# Side-chain swaps in a nanobody against an HPF/RaiA family protein

The target is an HPF/RaiA family ribosome-associated protein from a Gammaproteobacteria bacterium.

Target sequence: MQIHVKVPSPAMARRIEQLTRFYLTGLISETGDVRISLESVHDRLGSLLCRCRVAAVGIVVEETQGDPVLATTRALDRTVRTLRRGRVPGQFRRTL

Starting nanobody, numbered sequentially: QVQLVESGGGLVQAGGSLRLSCAASGSIFSLYDMGWYRQAPGKQRDFLAVIFVDGVTFYADSVKGRFTISRDNAKNTAYLQMNSLKVEDTAVYYCAAIDSDTNKRAYWGQGTQVTVSS

In silico complex, binder last:
């Protein structure tokens, strides 16, 4: 599993890469690509939020939260649940 | 390099508690982030929890509030305290170690069986 991280700092990048590895181990092949990014966004009231985006195996998940750790863990939890269900609309089924 | 051995599995009644241990040898334990996983028959392996070298912890939603990961670097051991156990917690439980630096392989224990009866 190759993990590509786009986040504000190198220390955060190492934490996010390792956390991604723990969540997705066994669900993504050794040659599979995972892209994870964390960016600042503002809501309609101007409050600063964090948006985490995970892209893997034709699946894209975004979580926006006030805390970057919560955004990341919720995005990863949803990615795991989506991978277990095996479907993004339009994807080919490989179990047959 | 690092070798991991889980222990503390067994049979427990629903609502009960169990503590799993993961003993490490063959490398410097304090350099590893430690995780717990489980696998029920016919299912994919589930991530449960991680504890980083700095003591920060993360939990999968399925076990948050019921399970607690911890580590004792003096004993080269990671723990998983499991409370309020349910029948669906029945699985083989595995610990894993990943060097806190990037690009290291995961090292796995052999697993310990946990069976929760109703």
């Amino acid at each position: 599993m190759q993990i590509h991280v786009k986040v504000p700092s190198p220390a955060m990048a190492r934490r996010i890469e390792q956390l991604t590895r723990f969540y997705l181990t066994g669900l993504i092949s050794e040659t599979g690509d995972v892209r994870i990014s964390l960016e600042s966004v503002h809501d309609r009231l101007g409050s600063l939020l964090c948006r985490c985006r995970v892209a893997a195996v034709g699946i894209v998940v975004e979580e926006t939260q006030g805390d970057p750790v919560l955004a990341t863990t919720r995005a990863l939890d949803r990615t795991v649940r989506t991978l277990r269900r095996g479907r993004v609309p339009g994807q080919f089924r490989r179990t047959l | 390099q690092v070798q991991l051995v889980e222990s503390g599995g067994g049979l427990v009644q629903a609502g009960g508690s169990l503590r799993l241990s993961c003993a490490a040898s063959g490398s410097i334990f304090s350099l590893y982030d430690m995780g717990w996983y489980r696998q029920a028959p016919g299912k994919q392996r589930d991530f449960l929890a991680v504890i980083f070298v700095d003591g920060v912890t993360f939990y999968a939603d399925s076990v948050k509030g019921r399970f607690t990961i911890s580590r004792d670097n003096a004993k080269n051991t990671a723990y998983l305290q499991m409370n309020s156990l349910k029948v669906e917690d029945t699985a083989v439980y595995y610990c894993a170690a990943i060097d806190s630096d990037t690009n290291k392989r995961a090292y796995w224990g052999q697993g310990t069986q946990v069976t929760v009866s109703s």

All structures and binding outcomes here are computed predictions, with no affinity measurements behind them.

## Round 1: F to H at position 52

The nanobody's F52, in CDR2, lies against target R15 and L19. With histidine, predicted affinity is far lower. No reliable binding mode emerges, perhaps because the smaller, more polar ring covers the leucine poorly.

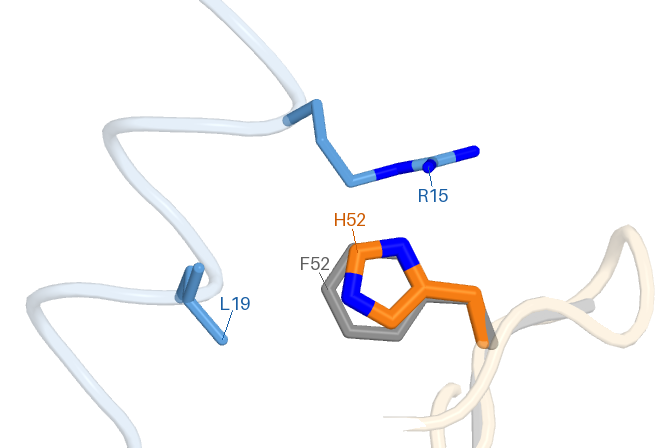
F to H at position 52, overlaid on the parent's pose, with the old side chain gray, the new one orange and target R15 and L19 blue. Here and below, any dashes link polar atoms that lie close in one sampled model; some don't hold up in repeat predictions, and the text doesn't count them.

## Round 2: F to D at position 58

F58, also in CDR2, covers target L19, V69 and T73. Aspartate is predicted to be very harmful. The nanobody cannot be placed with confidence, probably because a short, charged group cannot replace a ring on this largely nonpolar patch.

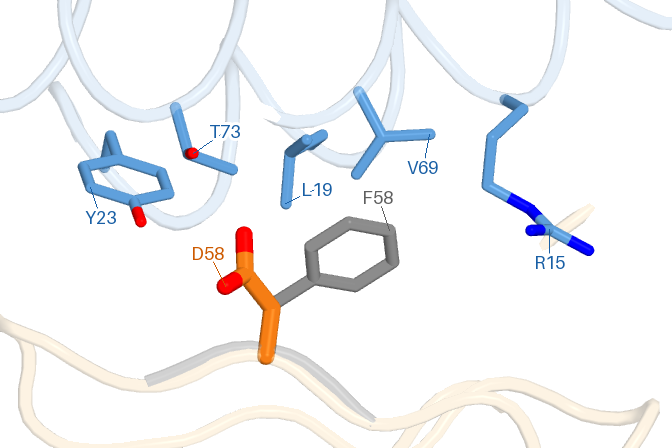
F to D at position 58, overlaid on the parent's pose, with target R15, L19, Y23, V69 and T73.

## Round 3: G to D at position 35

G35 in CDR1 just grazes target F22. The swap is predicted to diminish binding sharply. No convincing complex forms; there is likely little room for a side chain beside that ring, especially a charged one.

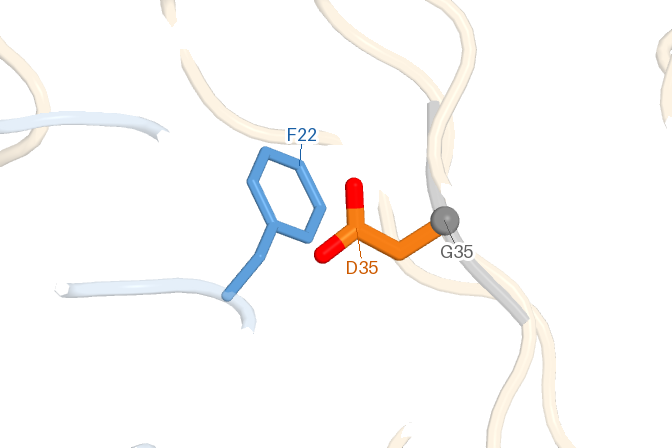
G to D at position 35, overlaid on the parent's pose, beside target F22.

## Round 4: F to W at position 52

Tryptophan replaces the phenylalanine resting on target R15 and L19. This variant is predicted to bind far more weakly. Its placement is uncertain, suggesting that an aromatic ring must also be the right size.

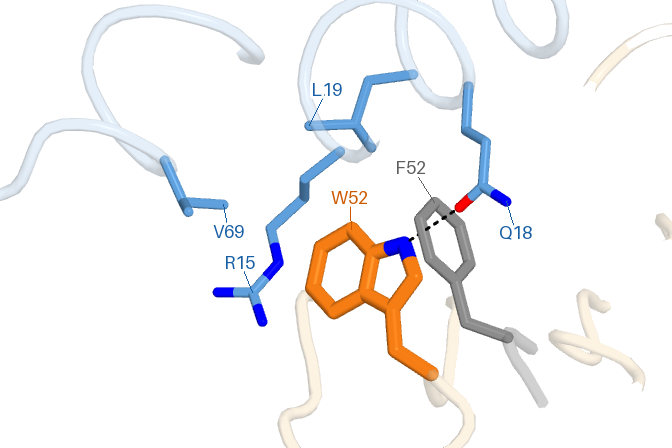
F to W at position 52, with target R15, Q18, L19 and V69.

## Round 5: F to S at position 52, D to E at position 54

In CDR2, F52 contacts target R15 and L19, while D54 forms a salt bridge with that arginine. Predicted affinity is much lower for the pair, and no dependable pose remains. Glutamate keeps the charge, so the lost ring is the likelier cause, though the swaps are not separated.

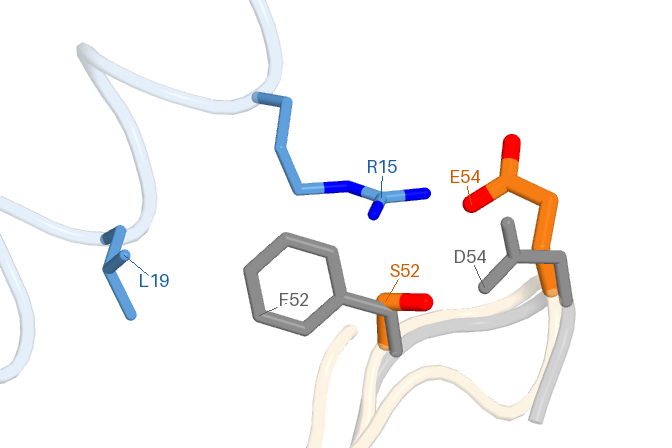
F to S at position 52 and D to E at position 54, overlaid on the parent's pose, with target R15 and L19.

## Round 6: D to N at position 99

D99 in CDR3 makes a backbone hydrogen bond with target Q18. Asparagine is predicted to boost binding, and this design becomes the parent.

N99 itself has no persistent target contact. Its neighbours gain some: S100 hydrogen-bonds to target Q18, and N103 leans on Q18 and hydrogen-bonds to target R21. Removing the charge may let the loop settle more favorably.

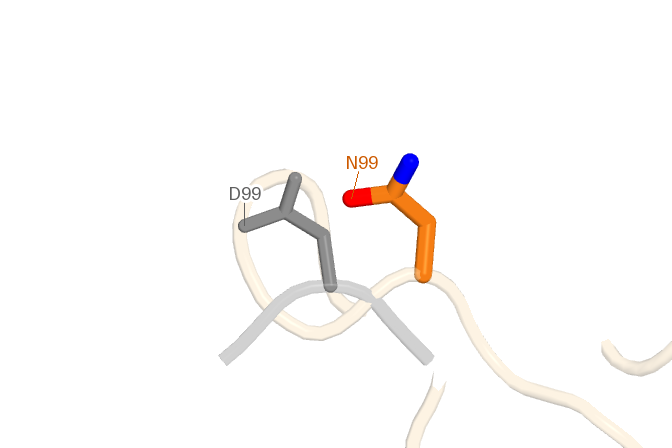
D to N at position 99, with no target residue near enough to draw.

## Round 7: F to Y at position 52, A to F at position 106

F52 now touches target R15, Q18, L19 and F22, and A106 in CDR3 brushes target T25. Together the swaps are predicted to be very harmful, leaving the complex ill defined. The added hydroxyl may not fit, but the bulk at 106 could also be responsible.

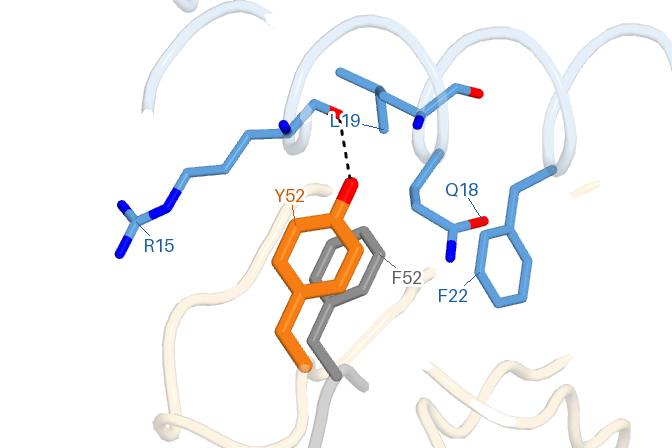
F to Y at position 52, with target R15, Q18, L19 and F22.

## Round 8: Y to S at position 59

Y59 in CDR2 only skims target Y23. Serine is predicted to be harmless but no help, so the parent stays. The same faint contact persists, suggesting that the nanobody's ring contributes little here.

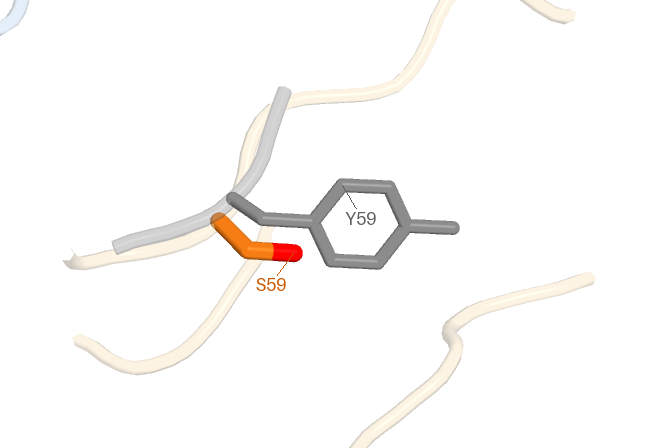
Y to S at position 59, with no target residue within drawing range.

## Round 9: R to Y at position 105

R105 in CDR3 has no lasting contact with the target. Predicted affinity is essentially unchanged, and the swap is not kept. Tyrosine finds no steady partner either, which probably explains the indifference.

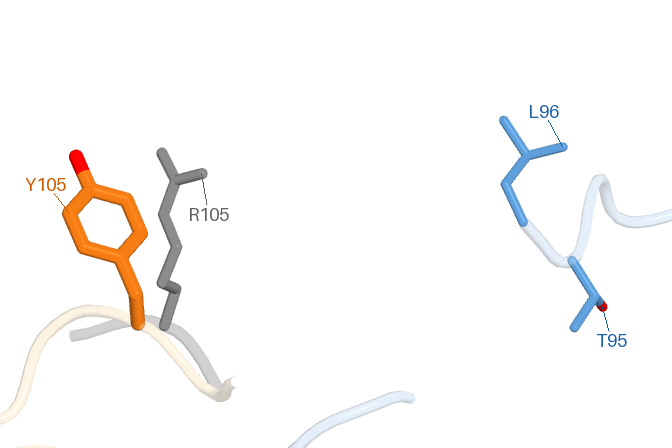
R to Y at position 105, with target T95 and L96.

## Round 10: D to R at position 54

This swap reverses the charge of the aspartate paired with target R15. The variant is predicted to bind much more weakly. R54 holds no stable contact; the salt bridge is gone, and the two arginines likely repel.

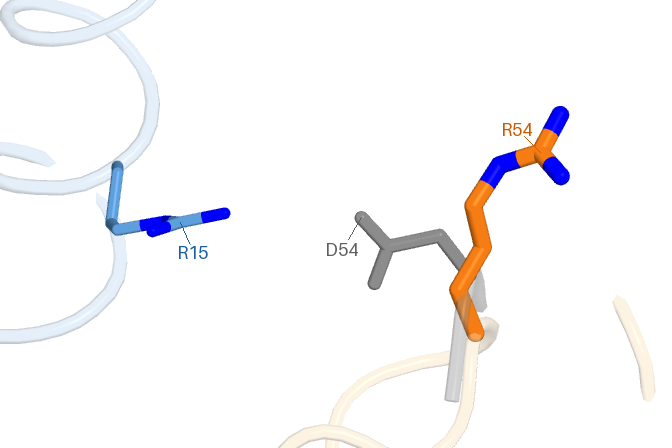
D to R at position 54, beside target R15.

## Round 11: V to I at position 56, A to M at position 106

V56 in CDR2 scarcely reaches target R15, and A106 scarcely reaches target T25. Predicted affinity is higher, and both swaps pass into the new parent.

I56 now packs against target R15 and M106 against target F22, while the nanobody's D33 gains a hydrogen bond to target Q18. In exchange, F52 leaves target F22, I98 leaves target R21, and N103 loses its backbone hydrogen bond to R21. The larger nonpolar side chains plausibly fill gaps, but neither can be credited alone.

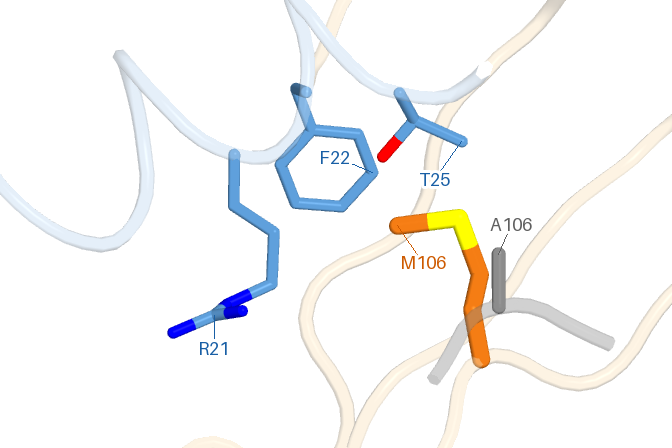
A to M at position 106, with target R21, F22 and T25.

## Round 12: I to P at position 98

I98 in CDR3 sits against target F22. Proline is predicted to diminish binding. It still touches F22, so the contacts do not explain the loss; its constrained backbone may suit the loop less well.

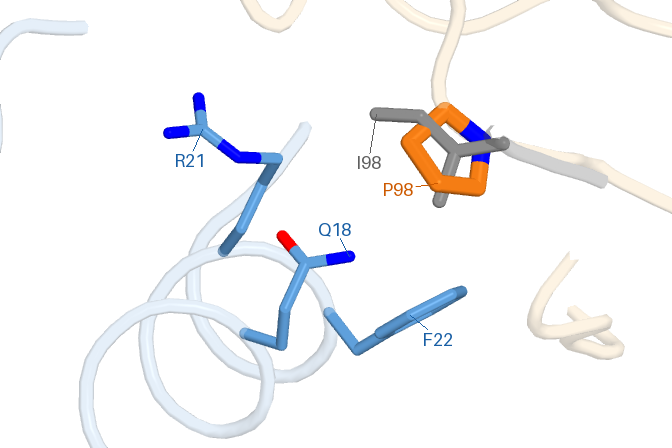
I to P at position 98, with target Q18, R21 and F22.

## Round 13: G to D at position 35, F to T at position 52

G35 lies at the edge of target F22, and F52 covers target R15, Q18 and L19. The combination has far lower predicted affinity and no trustworthy pose. Aspartate at 35 sufficed for that in round 3, so threonine's share is unknown.

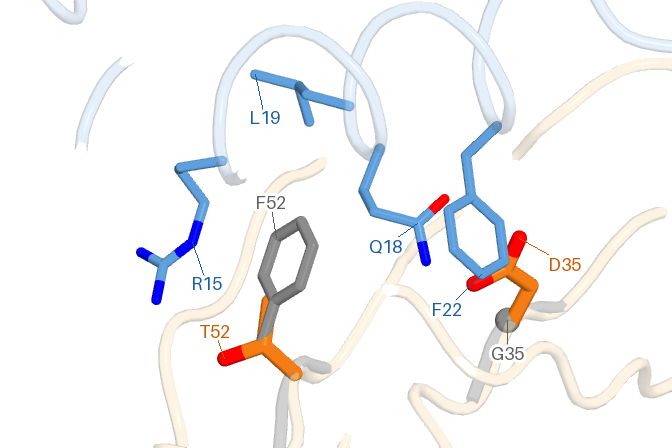
G to D at position 35 and F to T at position 52, overlaid on the parent's pose, with target R15, Q18, L19 and F22.

## Round 14: F to L at position 58

Leucine replaces the ring spanning target L19, V69 and T73. It is predicted to be very harmful, and the docking becomes uncertain. With both leucine and aspartate faring badly, this patch seems to need a broad, flat side chain as well as a nonpolar one.

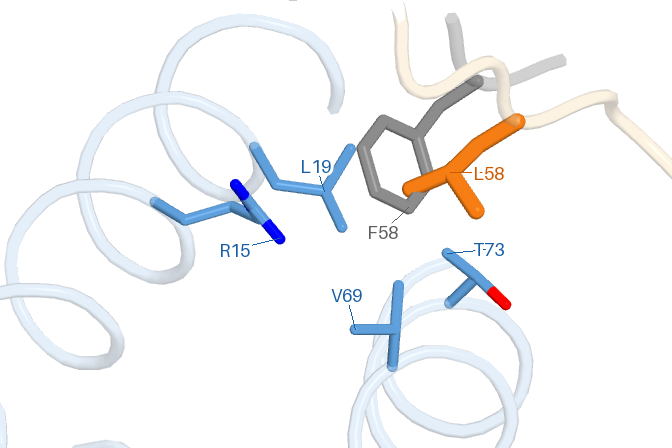
F to L at position 58, with target R15, L19, V69 and T73.

## Round 15: G to D at position 35

G35, still lightly touching target F22, is swapped alone in the current parent. Again the variant is predicted to bind far more weakly and has no settled pose. The intervening changes apparently do nothing to accommodate aspartate.

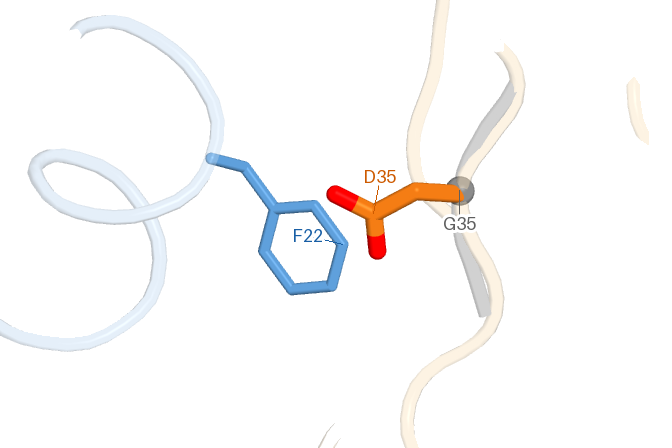
G to D at position 35, overlaid on the current parent's pose, beside target F22.

## Round 16: D to E at position 33

D33 in CDR1 hydrogen-bonds to target Q18 and rests on target F22. Glutamate is predicted to be neutral, and the parent stands. E33 keeps the F22 contact but loses the hydrogen bond, while F58 picks up target R15. That bond may be worth little, or the changes may cancel.

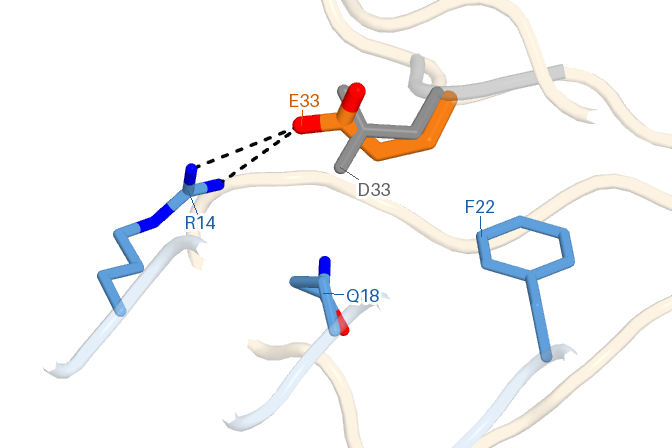
D to E at position 33, with target R14, Q18 and F22.

## Round 17: M to W at position 34, D to F at position 54

M34 in CDR1 makes marginal contact with target F22, and D54 pairs with target R15. These swaps are predicted to diminish binding greatly, with no credible complex remaining. Losing the salt bridge would fit round 10, although tryptophan could also disturb the nanobody's own packing.

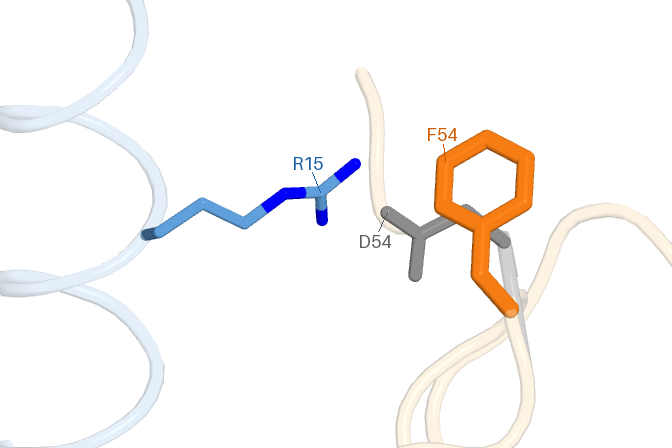
D to F at position 54, beside target R15.

## Round 18: D to I at position 33

Isoleucine replaces the aspartate that hydrogen-bonds to target Q18 and touches target F22. The variant is predicted to bind more tightly and is kept. I33 packs against both residues, suggesting that nonpolar surface serves better beside F22 than either acidic side chain.

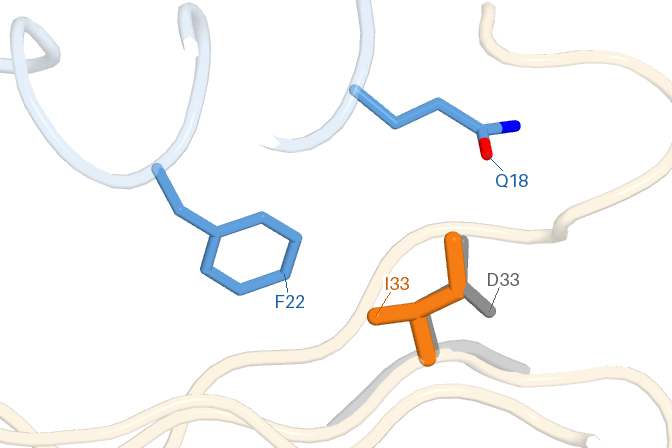
D to I at position 33, with target Q18 and F22.

## The final design and what the target wants

The best design carries four swaps: D to I at position 33, V to I at position 56, D to N at position 99 and A to M at position 106. Its predicted affinity is far higher than the starting nanobody's, and its interface is modelled with confidence.

Final sequence: QVQLVESGGGLVQAGGSLRLSCAASGSIFSLYIMGWYRQAPGKQRDFLAVIFVDGITFYADSVKGRFTISRDNAKNTAYLQMNSLKVEDTAVYYCAAINSDTNKRMYWGQGTQVTVSS

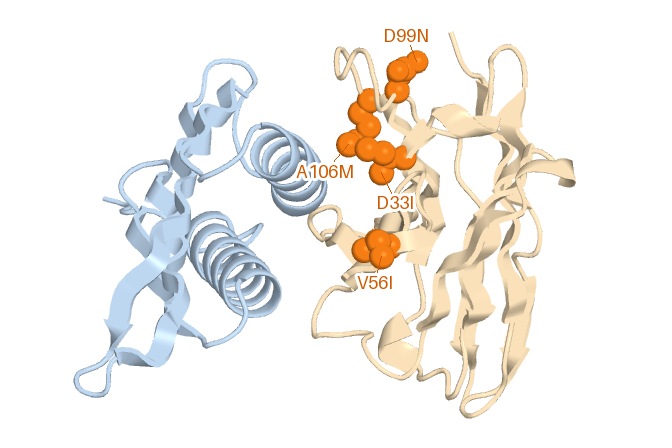
The final complex, with the target pale blue, the nanobody pale orange and the changed side chains as orange spheres.

The predictions favor nonpolar packing on this mostly helical site. Target F22 is central, surrounded by the nanobody's I33, Y37, F47, V50, I98 and M106. They favor phenylalanine at 52 and 58, over target L19, and aspartate at 54, opposite target R15, with I56 alongside. In CDR3 they prefer asparagine to aspartate at 99, apparently helping neighbouring residues reach the helix around target Q18. Framework D46 and D61 form salt bridges with target R84 and R81, respectively, though no swap tests them.

Positions 59 and 105 each tolerate the one swap tried. The predictions argue against replacing either CDR2 phenylalanine, even with a similar residue, and against a positive charge at 54, aspartate in place of glycine at 35, or proline at 98.